# A nanobody against a carrier domain's N-terminus and helices

The surface this nanobody covers has three parts: a hydrophobic N-terminal tail, the largely acidic helix face that follows it, and a mostly nonpolar patch where other helices come alongside. The target is a carrier domain-containing protein from Drancourtella sp. An12. All structures and binding effects here are computed, and would need experiments to confirm them.

Target sequence: MVFMTVQEAKEDIIQSIIKITETEAEVTENTEVVHGLGLASMEVFMLLGELEDIYGIDLSPKMVEHVKTVGELCNIIIDRLRG

Starting nanobody: QVQLVESGGGLVQAGGSLRLSCAASGRTSSIKATGWFRQAQGKEREFVATIMWITGRTYYTNSVKGRFTISRDDATNTVYLQMNSLKPEDTAIYYCAAEVRFIIGVISGTSKYDYWGQGTQVTVSS

Computed backbone of the complex, before any changes:
């Protein structure tokens, strides 16, 4: 059997974030979503909407209100994908 | 909806090479992964290879590693399977499959793939 690991799924999500934001910054799990990606407040909401569309999930404000890093955002998305 | 059309199948001598193409049309921006499966007469459909569209990460079944290469062309929404060092055991109908839901877990499972092509026959003579 051939598996996608959770870490490989995180790498996919990080690449999606890079493509959506068009950032030139290095992006890792420790990158801060706002500061590290260079996003204005409105751009954060747009990023979340694009991720919802790409992954077919709901990312309500309540689910992400405490998210600070890309890794934390990835974990929420992965949790929504797995159920 | 996504439609997949395979091409490039045929008869080839053992040790030879063949390149399969999978052209996608429709809502192609929704595709997350494209893979190849094969089914030999009297056997179950088995996983061959998959490529993730965002990262380009590839996955292969062990029996084809080093011989088969999956690749993609974003401009034409086409995925290729380059098959080298072909063996009679590679004889099968080859199916292209696309995932539009991002499902974490078993890459080799048919349930990961939402759309399938009609298949193309590959026959490797000894």

Numbering runs sequentially along each chain, not by an antibody scheme. Mutations are always in the binder, and each step is compared with the incumbent, the best design so far.

## The CDR2 and CDR3 loops

Problem: What does p.Thr55Arg do in CDR2?

Solution: It ranks far worse. Thr55 rests against target Asp12 and Gln15, whereas the variant cannot be placed reliably on the target. Arginine might seem suited to an acidic neighbour, but is probably too long for this spot.

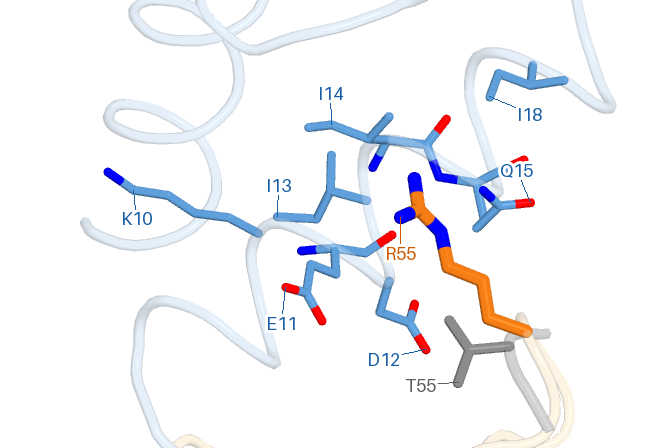
The p.Thr55Arg variant overlaid on the earlier pose near target Asp12 and Gln15, with the old side chain gray, the new one orange and target residues blue. These views use one predicted model apiece and draw its polar contacts as dashes; the description keeps to bonds found in a majority of the models.

Problem: How does p.Arg57Asn + p.Gly105Glu + p.Ser108His fare?

Solution: Predicted binding is much weaker, with no dependable pose. In the incumbent, Arg57 forms salt bridges with target Glu8 and Glu11, while Gly105 and Ser108 in CDR3 hydrogen-bond to the backbone of target Met4 and Val2, respectively. No single mutation can be blamed.

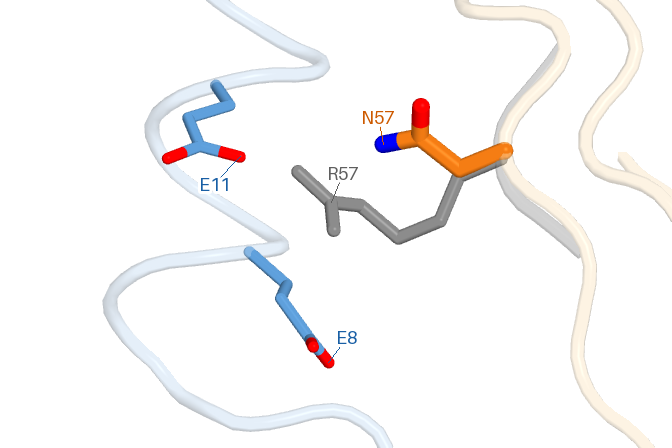
The p.Arg57Asn change overlaid on the earlier pose, beside target Glu8 and Glu11.

Problem: Does p.Gly56Ser in CDR2 matter?

Solution: It ranks better and becomes the incumbent. Neither residue makes steady contact with the target. Nearby, binder Ile54 gains packing against target Ser16 and loses a backbone hydrogen bond to target Lys19, a trade that does not clearly explain the gain.

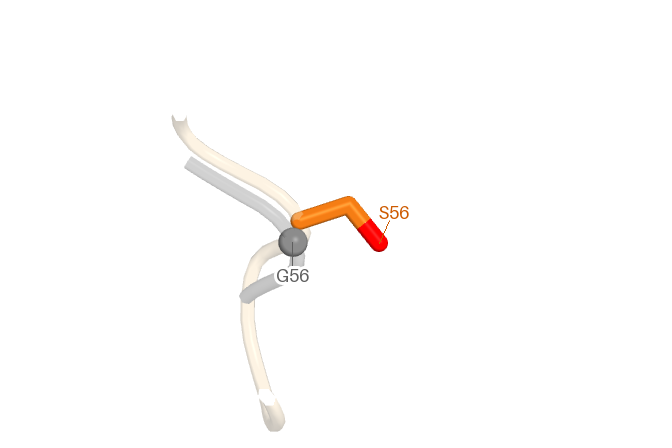
The p.Gly56Ser site, with no target residue near enough to draw.

Problem: What comes of p.Met52Arg + p.Ile104Leu + p.Lys112Asn?

Solution: Predicted binding is stronger, and all three are kept. Arg52 retains methionine's contact with target Met4 and adds a salt bridge to target Asp12. Position 104 shifts from target Ala9, Ile78 and Leu81 toward Arg82, while 112 stays off the interface. Binder Lys32 loses its hydrogen bond to the backbone of target Ile54. The salt bridge is a plausible contributor, but the credit belongs to the set.

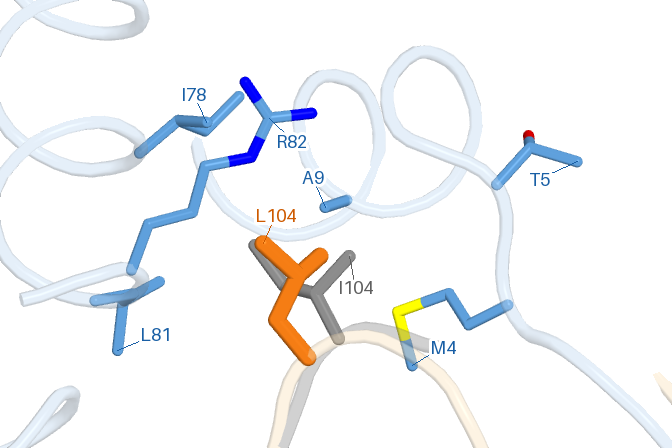
The p.Ile104Leu change among target Ala9, Ile78, Leu81 and Arg82.

## CDR3 along the tail and the nonpolar patch

Problem: What happens with p.Ser108Pro?

Solution: The design ranks far worse. Ser108 touches target Val2 and hydrogen-bonds to its backbone; proline, which cannot donate a hydrogen bond, lies against target Met1 and Phe3 instead. Binder Phe47 and Tyr59 also lose Val2, suggesting that the tail shifts.

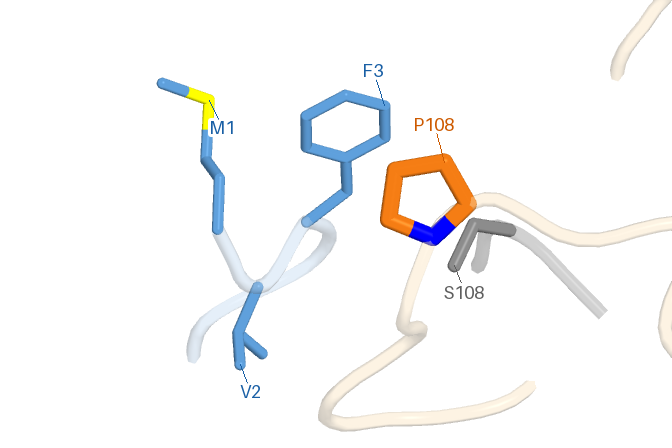
The p.Ser108Pro change beside target Met1, Val2 and Phe3.

Problem: And p.Ser108Lys at the same position?

Solution: Predicted binding is again much weaker. Lysine makes no steady target contact, and binder Phe47 and Tyr59 trade target Val2 for Phe3. Both replacements also cost binder Leu104 its contact with target Arg82. The small, polar serine appears to hold the tail in register.

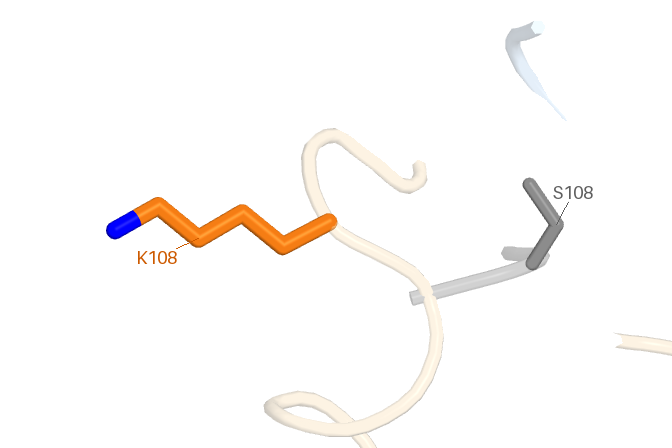
The p.Ser108Lys site, with the old binder overlaid on the new pose and no target residue within drawing range.

Problem: What is the effect of p.Phe102Arg?

Solution: It ranks far worse. Phe102 nestles among target Met4, Ala9, Asp12, Tyr55 and Leu81, while the arginine variant has no trustworthy pose. Despite the aspartate, this site is mostly nonpolar and probably a costly place to bury a charge.

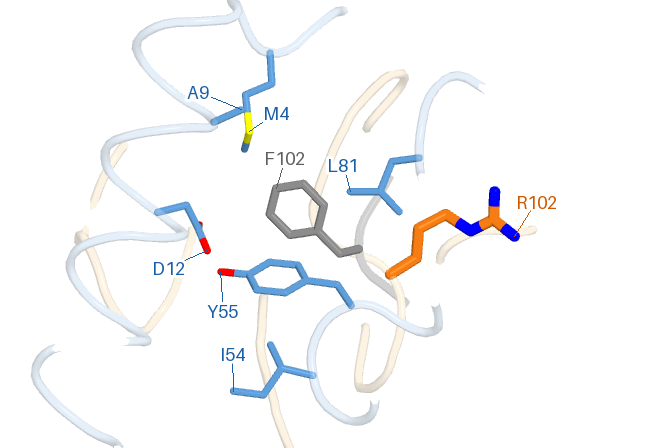
The p.Phe102Arg change amid target Met4, Ala9, Asp12, Tyr55 and Leu81.

Problem: How does p.Ile107Val play out against the tail?

Solution: Predicted binding is stronger, making this the incumbent. Valine keeps the backbone hydrogen bond with target Val2 and the packing against Val2 and Met4. It gives up target Phe3, which binder Tyr59 now touches. The shorter side chain may let the tail settle more comfortably.

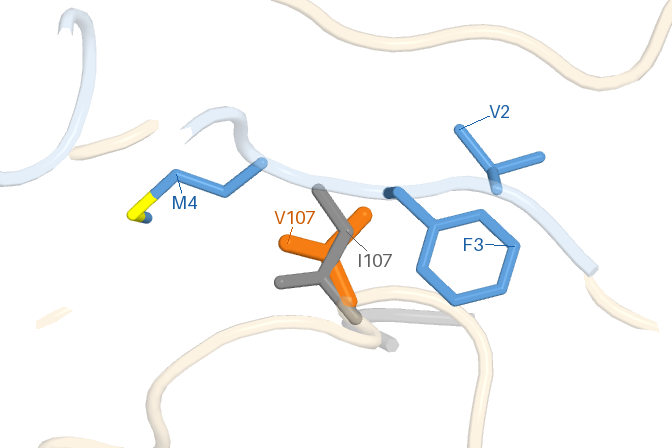
The p.Ile107Val change next to target Val2, Phe3 and Met4.

Problem: What does an aromatic ring do in p.Leu104Phe?

Solution: The ranking is about the same, so leucine stays. Leu104 now touches target Leu81 and Arg82; phenylalanine also reaches target Val6, Ala9 and Ile78. The wider contact brings no evident benefit.

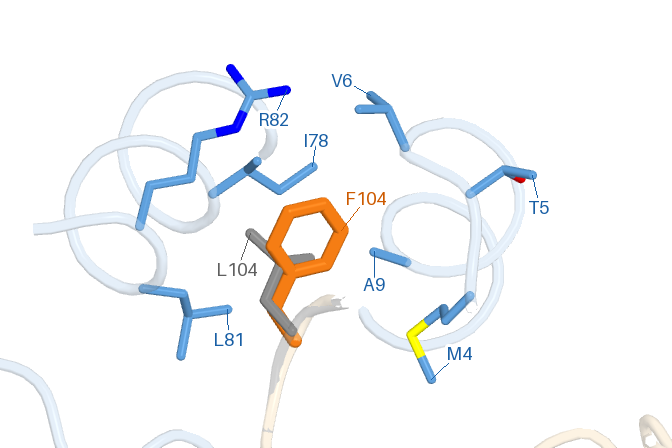
The p.Leu104Phe change near target Val6, Ala9, Ile78, Leu81 and Arg82.

Problem: How does p.Phe102Arg fare now that the binder carries Val107?

Solution: Once more it ranks far worse. The ring's contacts from target Met4 across to Leu81 give way to an uncertain pose, consistent with the same chemical mismatch.

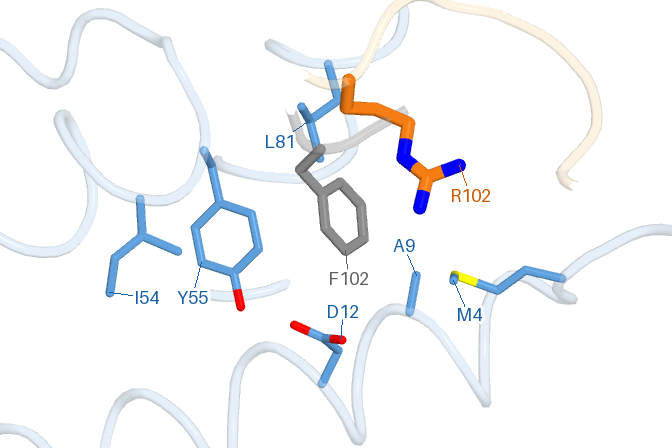
The p.Phe102Arg variant overlaid on the earlier pose, near target Met4, Tyr55 and Leu81.

Problem: What about a nonpolar replacement, p.Phe102Leu?

Solution: Predicted binding is much weaker. Leucine keeps target Asp12 and Tyr55 but misses Met4, Ala9 and Leu81. Binder Ile54 also loses target Asp12, and binder Tyr59 loses target Phe3. Hydrophobicity alone seems insufficient without the ring's size and shape.

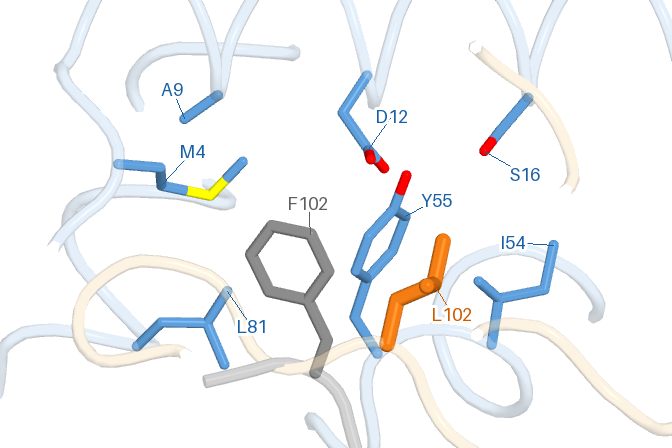
The p.Phe102Leu change among target Met4, Ala9, Asp12, Tyr55 and Leu81.

Problem: Where does p.Leu104Arg land?

Solution: Far worse in the ranking, and without a reliable pose. Leucine's neighbours are target Leu81 and Arg82, so arginine would put a positive charge beside both a nonpolar surface and a like charge, a likely reason for the drop.

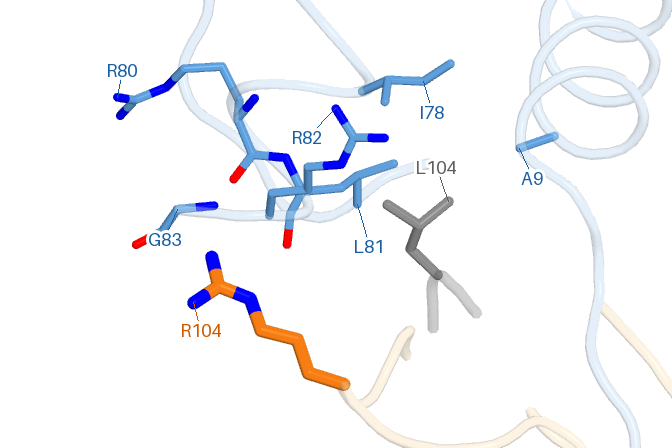
The p.Leu104Arg variant overlaid on the earlier pose, beside target Ile78, Leu81 and Arg82.

Problem: What follows from p.Leu104Trp?

Solution: It ranks worse. Tryptophan adds target Met4, Val6, Ala9 and Ile78 to leucine's contacts, and binder Lys32 regains its hydrogen bond, but binder Phe102 loses target Met4. Since phenylalanine is tolerated, the larger ring may be crowding its neighbour.

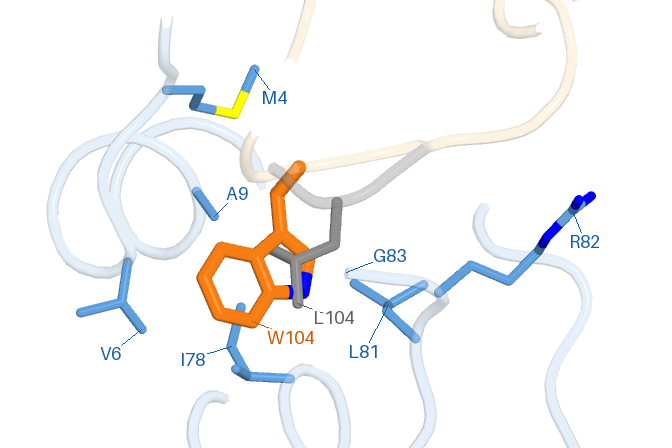
The p.Leu104Trp change among target Met4, Val6, Ala9, Ile78, Leu81 and Arg82.

## The acidic helix face

Problem: What does reversing a charge with p.Arg52Asp do?

Solution: Predicted binding is much weaker, and no pose is convincing. Arg52 lies against target Met4 and pairs with target Asp12. Because neutral methionine serves here in the starting design, repulsion from Asp12 and lost packing probably matter beyond the missing salt bridge.

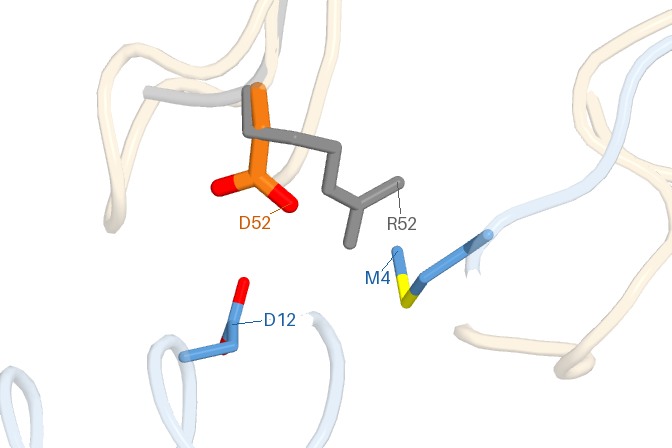
The p.Arg52Asp variant overlaid on the earlier pose, with target Met4 and Asp12.

Problem: How does p.Tyr59Trp compare, where tail meets helix?

Solution: It ranks worse. Both residues touch target Val2, Met4 and Glu8 and hydrogen-bond to Glu8. Tryptophan exchanges packing against target Phe3 for a hydrogen bond to its backbone, and may simply be a bulkier, poorer fit.

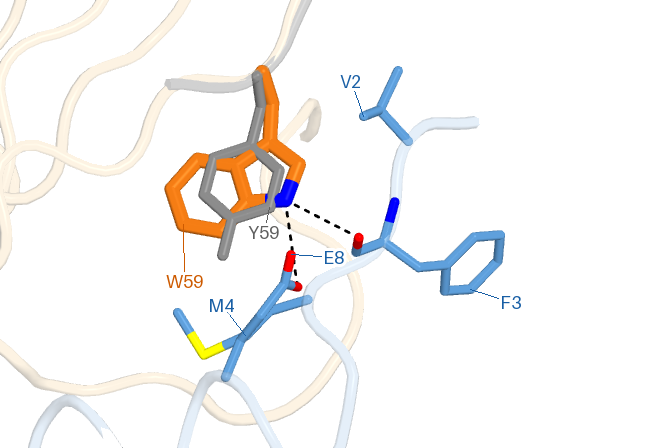
The p.Tyr59Trp change beside target Val2, Phe3, Met4 and Glu8.

Problem: What is the result of p.Arg57Ala?

Solution: Predicted binding is essentially unchanged, and the incumbent stands. Alanine loses the salt bridges to target Glu8 and Glu11 and makes no steady contact. Those pairs may add little because water competes for them. This hints that the earlier drop with p.Arg57Asn comes from its companion mutations, though asparagine is never tested alone.

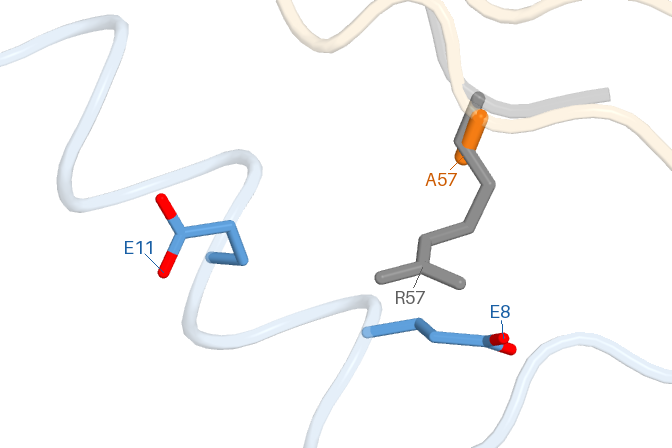
The p.Arg57Ala change opposite target Glu8 and Glu11.

## The whole interface

The best design carries p.Met52Arg + p.Gly56Ser + p.Ile104Leu + p.Ile107Val + p.Lys112Asn. It ranks far better than the start, with a confidently predicted interface.

Final nanobody: QVQLVESGGGLVQAGGSLRLSCAASGRTSSIKATGWFRQAQGKEREFVATIRWITSRTYYTNSVKGRFTISRDDATNTVYLQMNSLKPEDTAIYYCAAEVRFILGVVSGTSNYDYWGQGTQVTVSS

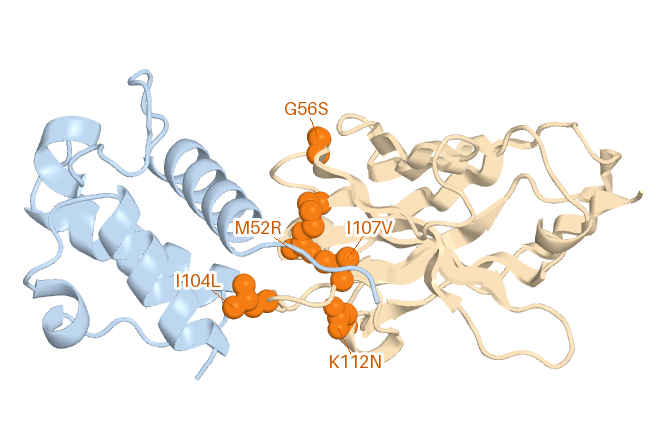
The final complex, with the target pale blue, the binder pale orange and side chains that differ from the start as orange spheres.

Along the target's tail, the predictions favor backbone pairing through binder Gly105 and Val107, with valine preferred to isoleucine and serine at 108 rather than proline or lysine. Tyrosine at 59 suits the junction of tail and helix better than tryptophan.

In the nonpolar patch, they favor phenylalanine at binder position 102, where even leucine falls far short, and leucine or phenylalanine at 104. Arginine at either position, and tryptophan at 104, are best avoided.

On the acidic helix, they favor a long side chain at binder position 52, arginine in the best design, and disfavor aspartate. Threonine beats arginine at 55, serine beats glycine at 56, and the salt bridges from 57 appear dispensable. In these models, a well-fitted side chain counts for more than a long list of contacts.